A phenylalanine on one helix of a bacterial universal stress protein marked the site occupied by an 89-residue minibinder. Beside it lay a methionine and the target's valine-rich final strand, which ended in an arginine. All structures and all changes in binding described here were computed, and none was checked by experiment.

Target sequence: MVSTMIVAYDGSKQSEKAFRFALDMAEKYAARITVVSVASPGEPAVAVELEEMLDNAKEYFEGHYKCLQELAQQKGIEMMSEVRIGHPAEQIILAAEEKQADVIVMGHRGDRMIQRWLLGSVAKRVIAHSHCTVVVVR

Starting binder sequence: SEDDEFFNQYFKKLFEIKTKEELGVYKEGNKYIMEMDVKNATKEQLEKLIKLADLAVQLVKLIKAKDKEEFKKVFDELFELFKEIVKEQ

This is the structural model for those sequences.
Amino acid sequence: MVSTMIVAYDGSKQSEKAFRFALDMAEKYAARITVVSVASPGEPAVAVELEEMLDNAKEYFEGHYKCLQELAQQKGIEMMSEVRIGHPAEQIILAAEEKQADVIVMGHRGDRMIQRWLLGSVAKRVIAHSHCTVVVVR
Amino acid sequence: SEDDEFFNQYFKKLFEIKTKEELGVYKEGNKYIMEMDVKNATKEQLEKLIKLADLAVQLVKLIKAKDKEEFKKVFDELFELFKEIVKEQ
């Protein structure tokens, strides 16, 4: 049975759908959720710049996480949240390994205009390199 | 290895099921990838998709544990549920 879930979250409607699916699954199986958001530097950066990016990303996601936490509390689900800096797919995979997650739940980019096998670059990398089950929600 | 051959024969069965564009269950390496459309799912359809996802999680755990007997049982359940979901699409 699923017990520990990672939800990749970037604030988009698609990542919100992924979170809501994960909530329904967690409610059924009494699983816990860790929401992982990743801020990606556009170019190489020094330690001071990375710390500023992390702080800015934490501020940006604070309101989003408050809303997600309210939804989780309504269902009695334990939710944690993490903001990471780096390459999104790599950090999502590392978080899943660190938490020993059973499943990674992700949103799909675009509905019908993207071929099924041409998932977003983050999802493709997570699928290719993750060692746990990956659920892509649309 | 012989264990890999045992588990791989079952994954071949999954790949033989033709999926719709809105649903897919397939294996890559040692993991199951599930692509599902929940946008217009009924409550019943959503419950089946949630169950399917949990069965996939169980299969990965059973592969790691090399529990062939329980794997076969859980795979048969996943396989029948997946066929049911595909028919409803």

In the starting design, the binder's second strand and the following loop paired with that final strand, through backbone hydrogen bonds from binder M34, M36 and V38 to target V134, V136 and R138. The binder's second helix covered the neighbouring surface, from the phenylalanine, F21, to target D102.

Trial 1 introduced I50E, and the predicted effect relative to the starting design was negative. I50, in the binder's second helix, had rested against target F21, D24, M25, K28 and Y29. Glutamate lost K28 and Y29 and brought a negative charge close to D24. Repulsion, together with the cost of placing a carboxylate against nonpolar side chains, probably explained the result. The starting design remained the running best.

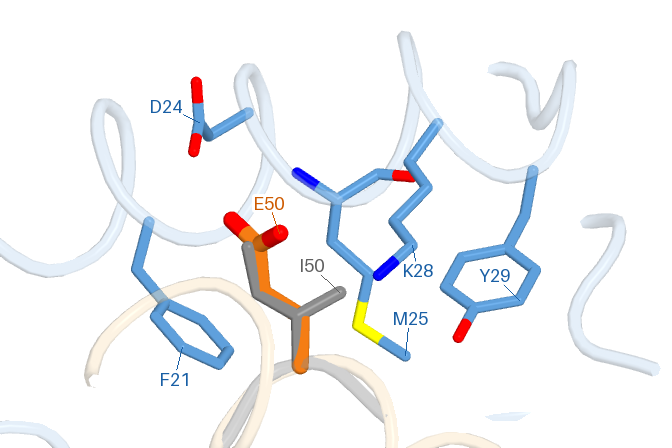
I50E beside target F21, D24, M25, K28 and Y29, with the old side chain in gray, the new one in orange and target residues in blue. Dashes in these pictures mark polar contacts in a single prediction; the discussion ignores those that don't recur across predictions.

In trial 2, I33V had a positive predicted effect. This second-strand position touched target I127 both before and after the substitution. New contacts appeared elsewhere: binder E28 with target I127, binder M36 with target V137, and binder D37 with target R138. Valine retains the β-branching that suits a strand, and its smaller size may have let the chains settle closer together. I33V was carried forward.

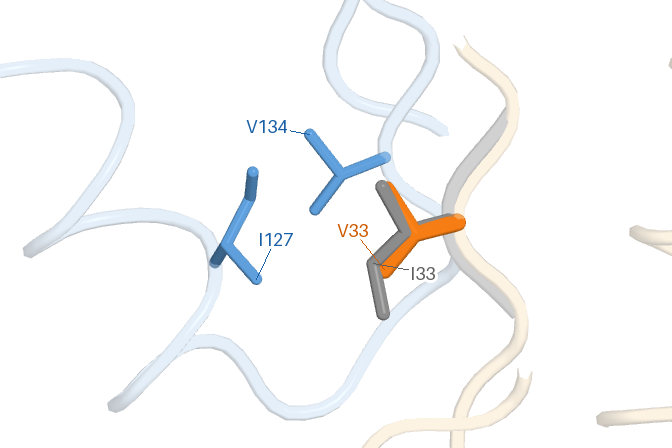
I33V with target I127 and V134.

Trial 3 tested D37Y, for which the prediction was negative. Both side chains lay against target R138 from the end of the binder's second strand. Binder E35 gained a salt bridge to R138, but binder K31 lost contact with target I127 and C132, and binder Y32 lost its backbone hydrogen bond to target V134. The bulky ring may have disturbed the strand pairing, and it also removed a charge complementary to arginine. D37 was retained.

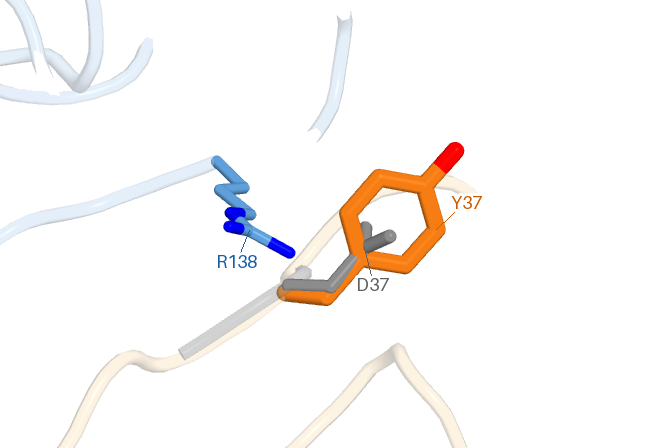
D37Y with target R138.

For M36Q, in trial 4, the predicted effect was strongly negative. From the binder's second strand, M36 had reached target F21, V135 and V137 while its backbone bonded to V136 and R138. The variant could not be placed reliably on the target, so its contacts were unknown. Glutamine is similar in length to methionine, which suggested that its polar amide was poorly suited to this hydrophobic patch. The substitution was dropped.

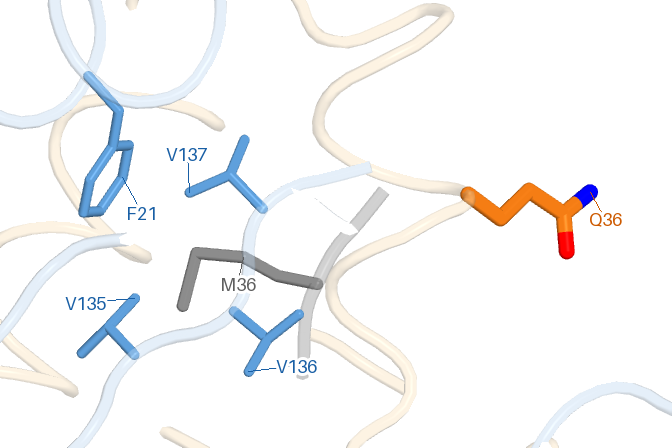
M36Q laid onto the earlier design's pose, with target F21, V135, V136 and V137.

L23E followed in trial 5 and gave a negative predicted effect. Leucine, in the binder's first strand, had only grazed target R138, and glutamate made no consistent contact. Binder K64 also lost its hydrogen bond to the backbone of target H131. The local contacts explained little, although a charge here may have unsettled the binder's own fold. The running best kept L23.

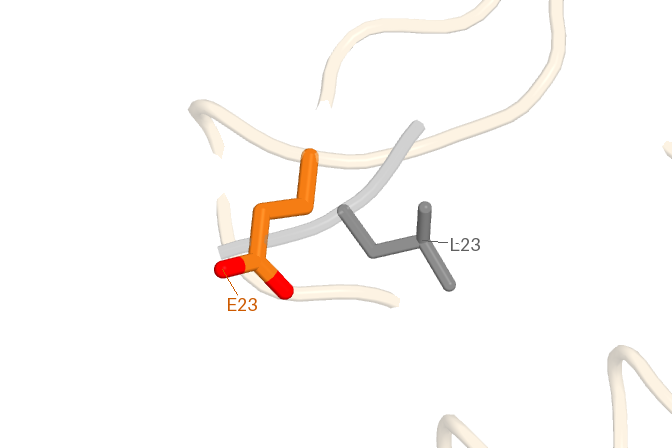
L23E, with no target residue near enough to be drawn.

Trial 6 made the substitution K39S, with a positive predicted effect. In the loop after the binder's second strand, lysine had made only marginal contact with target R138, whereas serine formed a hydrogen bond to target K17. The benefit may have come from that bond, from removing a positive charge near two basic target residues, or from both. K39S joined I33V in the running best.

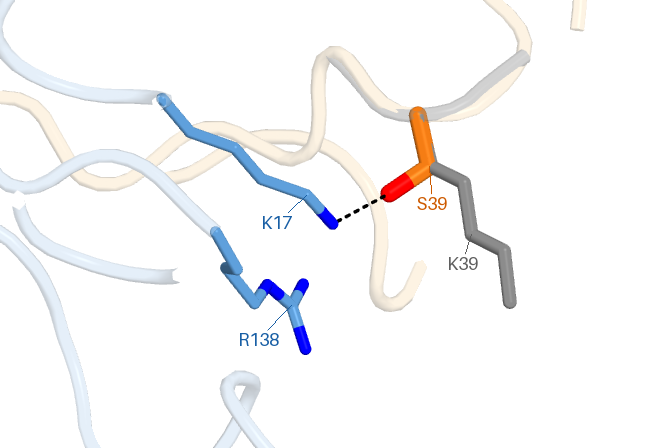
K39S with target K17 and R138.

With V60T in trial 7, the predicted effect was strongly positive. Valine, in the binder's second helix, had scarcely reached target H131 and T133. Threonine sat against target C132 and hydrogen-bonded to T133. Binder K31 and V33 gained contacts with target H131 and V134, respectively, while binder M36 lost those with target V135 and V137. Because threonine has nearly the shape of valine, a hydroxyl with a ready partner was the likeliest source of the gain. The running best became I33V+K39S+V60T.

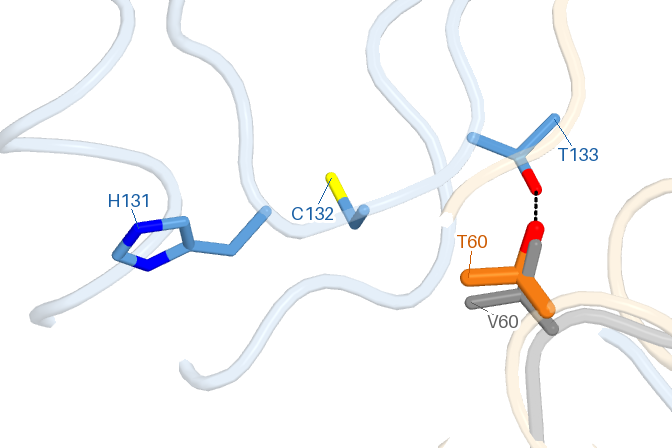
V60T with target H131, C132 and T133.

Trial 8, E22N, was predicted to be neutral. This binder loop residue exchanged a glancing contact with target W117 for an equally slight one with target R138. Neither side chain appeared to contribute much, and the substitution was not kept.

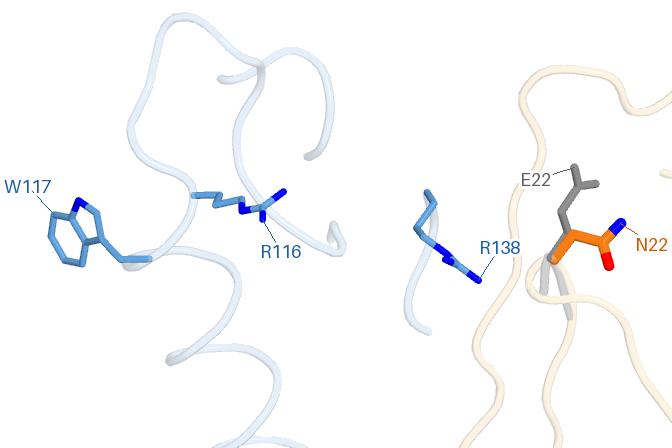
E22N with target R116, W117 and R138.

In trial 9, V57S left predicted binding essentially unchanged. Valine, in the binder's second helix, had fitted against target V2, D102, V103 and T133, while serine instead hydrogen-bonded to the backbone of D102. Among other shifts, binder D54 gained side-chain contact with target V2, and binder K61 lost its bond to the backbone of target M1. The new interactions may have offset the lost ones. V57 stayed.

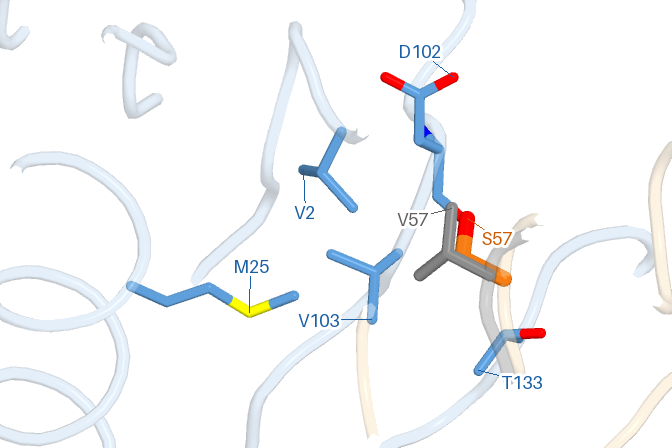
V57S with target V2, M25, D102, V103 and T133.

Trial 10 examined I50L, and its predicted effect was neutral. Leucine preserved the contacts with target F21, D24, M25 and K28 but not Y29. Binder E47 gained a salt bridge to K28, and binder V38 reached F21 while losing its backbone bond to target R138. Taken with I50E, this suggested that nonpolar character mattered more here than exact branching. Isoleucine was retained.

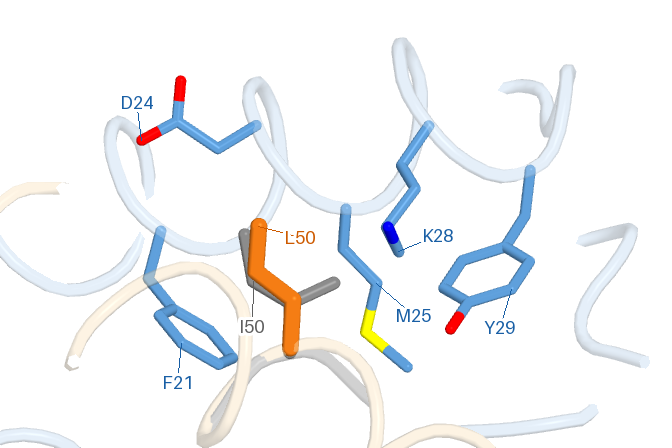
I50L with target F21, D24, M25, K28 and Y29.

V33T, in trial 11, made no clear difference to the prediction. Threonine met target I127 and V134 just as valine had, although nearby contacts shifted and binder T60 lost target C132. Valine and threonine are both β-branched and smaller than isoleucine, so size seemed to count for more than polarity at this position. The running best kept valine.

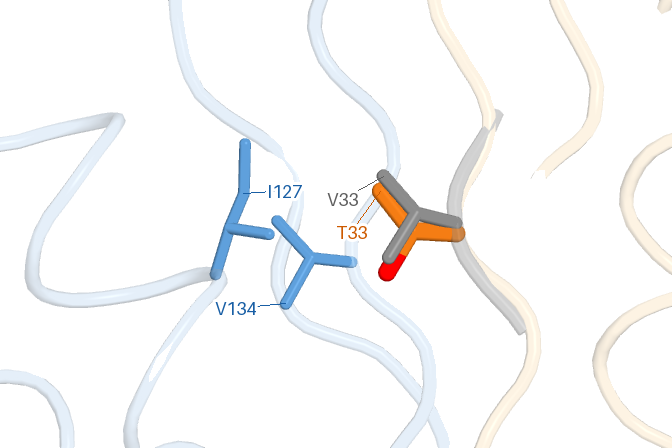
V33T with target I127 and V134.

The substitution in trial 12 was E21G, and it was computed to be neutral. Glutamate in this binder loop had no persistent partner on the target, whereas the glycine backbone hydrogen-bonded to target R138. Greater loop flexibility may have cancelled the value of that bond. E21G was set aside.

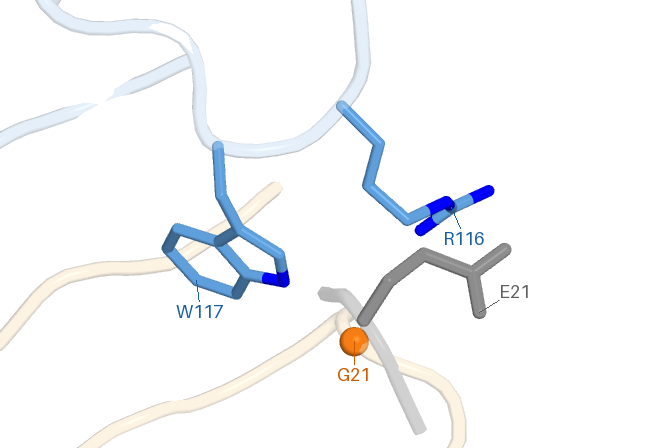
E21G with target R116 and W117.

Trial 13 introduced E28I, with no appreciable predicted effect. Glutamate, in the binder's first strand, had leaned against target I127, which isoleucine only brushed. Elsewhere, binder M36 regained target V135 and V137, and binder K31 lost target H131. The added hydrophobic group seemed poorly placed to cover I127, and it was not carried forward.

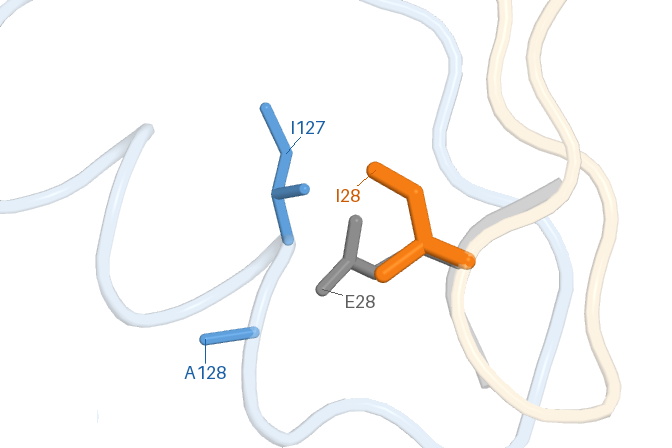
E28I with target I127 and A128.

For K64Y in trial 14, the prediction was neutral. From the binder's second helix, both residues hydrogen-bonded to the backbone of target H131, and tyrosine also rested against that histidine. The shared bond may have been the more useful interaction, with the ring adding little. K64 remained.

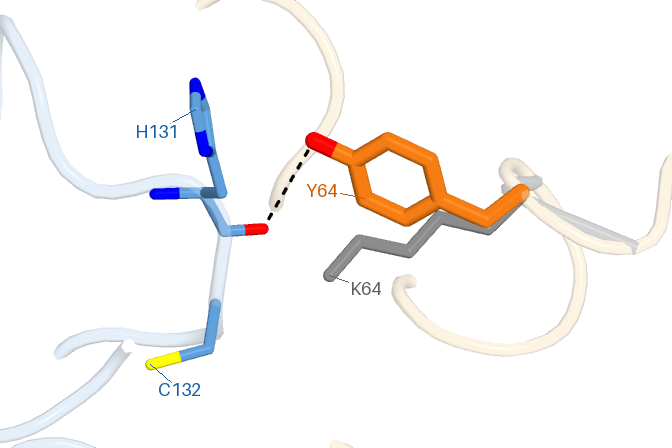
K64Y with target H131 and C132.

In trial 15, E35F produced no clear change in predicted binding. Glutamate, in the binder's second strand, had touched target V136, while phenylalanine extended to target W117, L119 and I127 as well. Binder M36 also recovered target V135 and V137. An aromatic ring is chemically suited to that nonpolar surface, so the contacts did not explain the lack of benefit. E35 was kept.

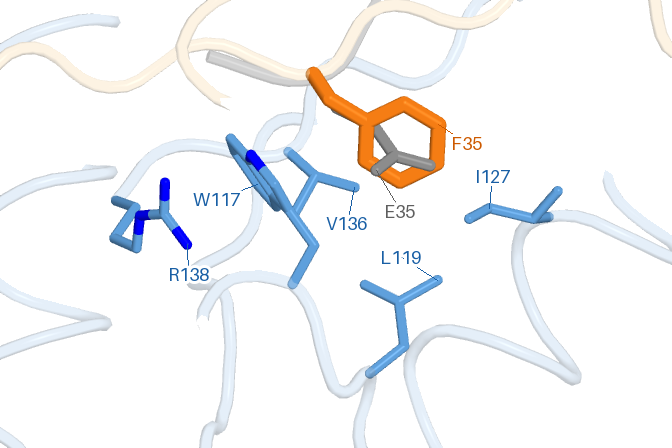
E35F with target W117, L119, I127, V136 and R138.

Trial 16 tested K20S, whose predicted effect was neutral. Neither lysine nor serine at this binder loop position engaged the target consistently, and the running best was unchanged.

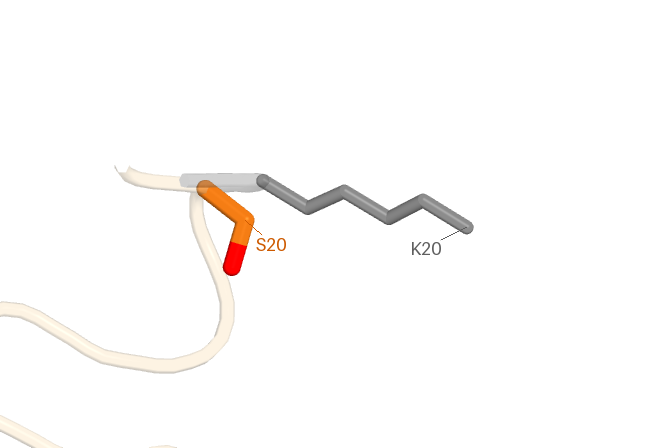
K20S, with no target residue within drawing range.

K20E, in trial 17, was also neutral in the prediction. Glutamate made no lasting contact with the target and was not adopted. Tolerance of both charge removal and charge reversal was consistent with a position outside the interface.

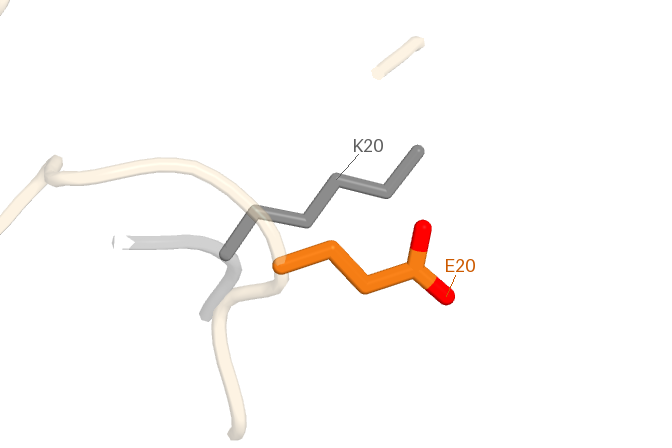
K20E, with no target residue close enough to appear.

The best design overall was I33V+K39S+V60T. Its predicted effect relative to the starting design was strongly positive, and its interface was modelled with confidence.

Final binder sequence: SEDDEFFNQYFKKLFEIKTKEELGVYKEGNKYVMEMDVSNATKEQLEKLIKLADLAVQLTKLIKAKDKEEFKKVFDELFELFKEIVKEQ

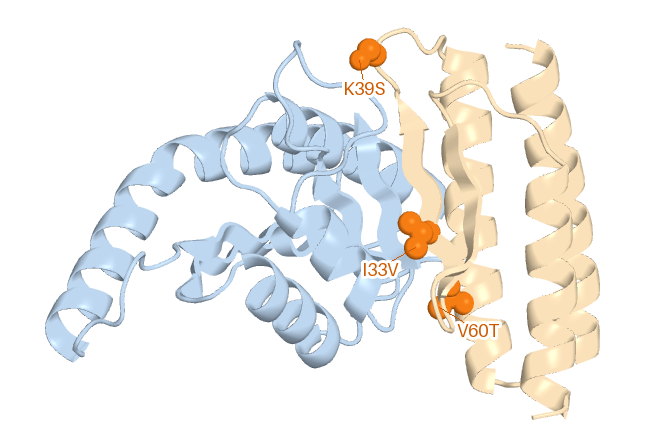
The whole final complex, with the target in pale blue, the binder in pale orange and the side chains that differ from the start as orange spheres.

Overall, the predictions favored a binder that paired its backbone, through residues 32, 34, 36 and 38, with target V134, V136 and R138. They favored nonpolar side chains over target F21 and M25, supplied by binder M36, L46, A53 and either isoleucine or leucine at position 50. A compact valine or threonine was preferred at binder position 33, against target I127. Small hydroxyl side chains were favored where they had partners, above all T60 facing target T133 and also S39 facing target K17. Binder K31, D54, K61 and K64 completed the modelled interface with hydrogen bonds to the target backbone, and K61 added a salt bridge to target D102.

The predictions disfavored a polar amide at binder position 36, an acid at position 50 beside target D24, a bulky ring at position 37 and an acid in place of L23. Extra aromatic contact at binder positions 35 and 64 brought no predicted advantage, nor did the substitutions in the loop spanning positions 20 to 22.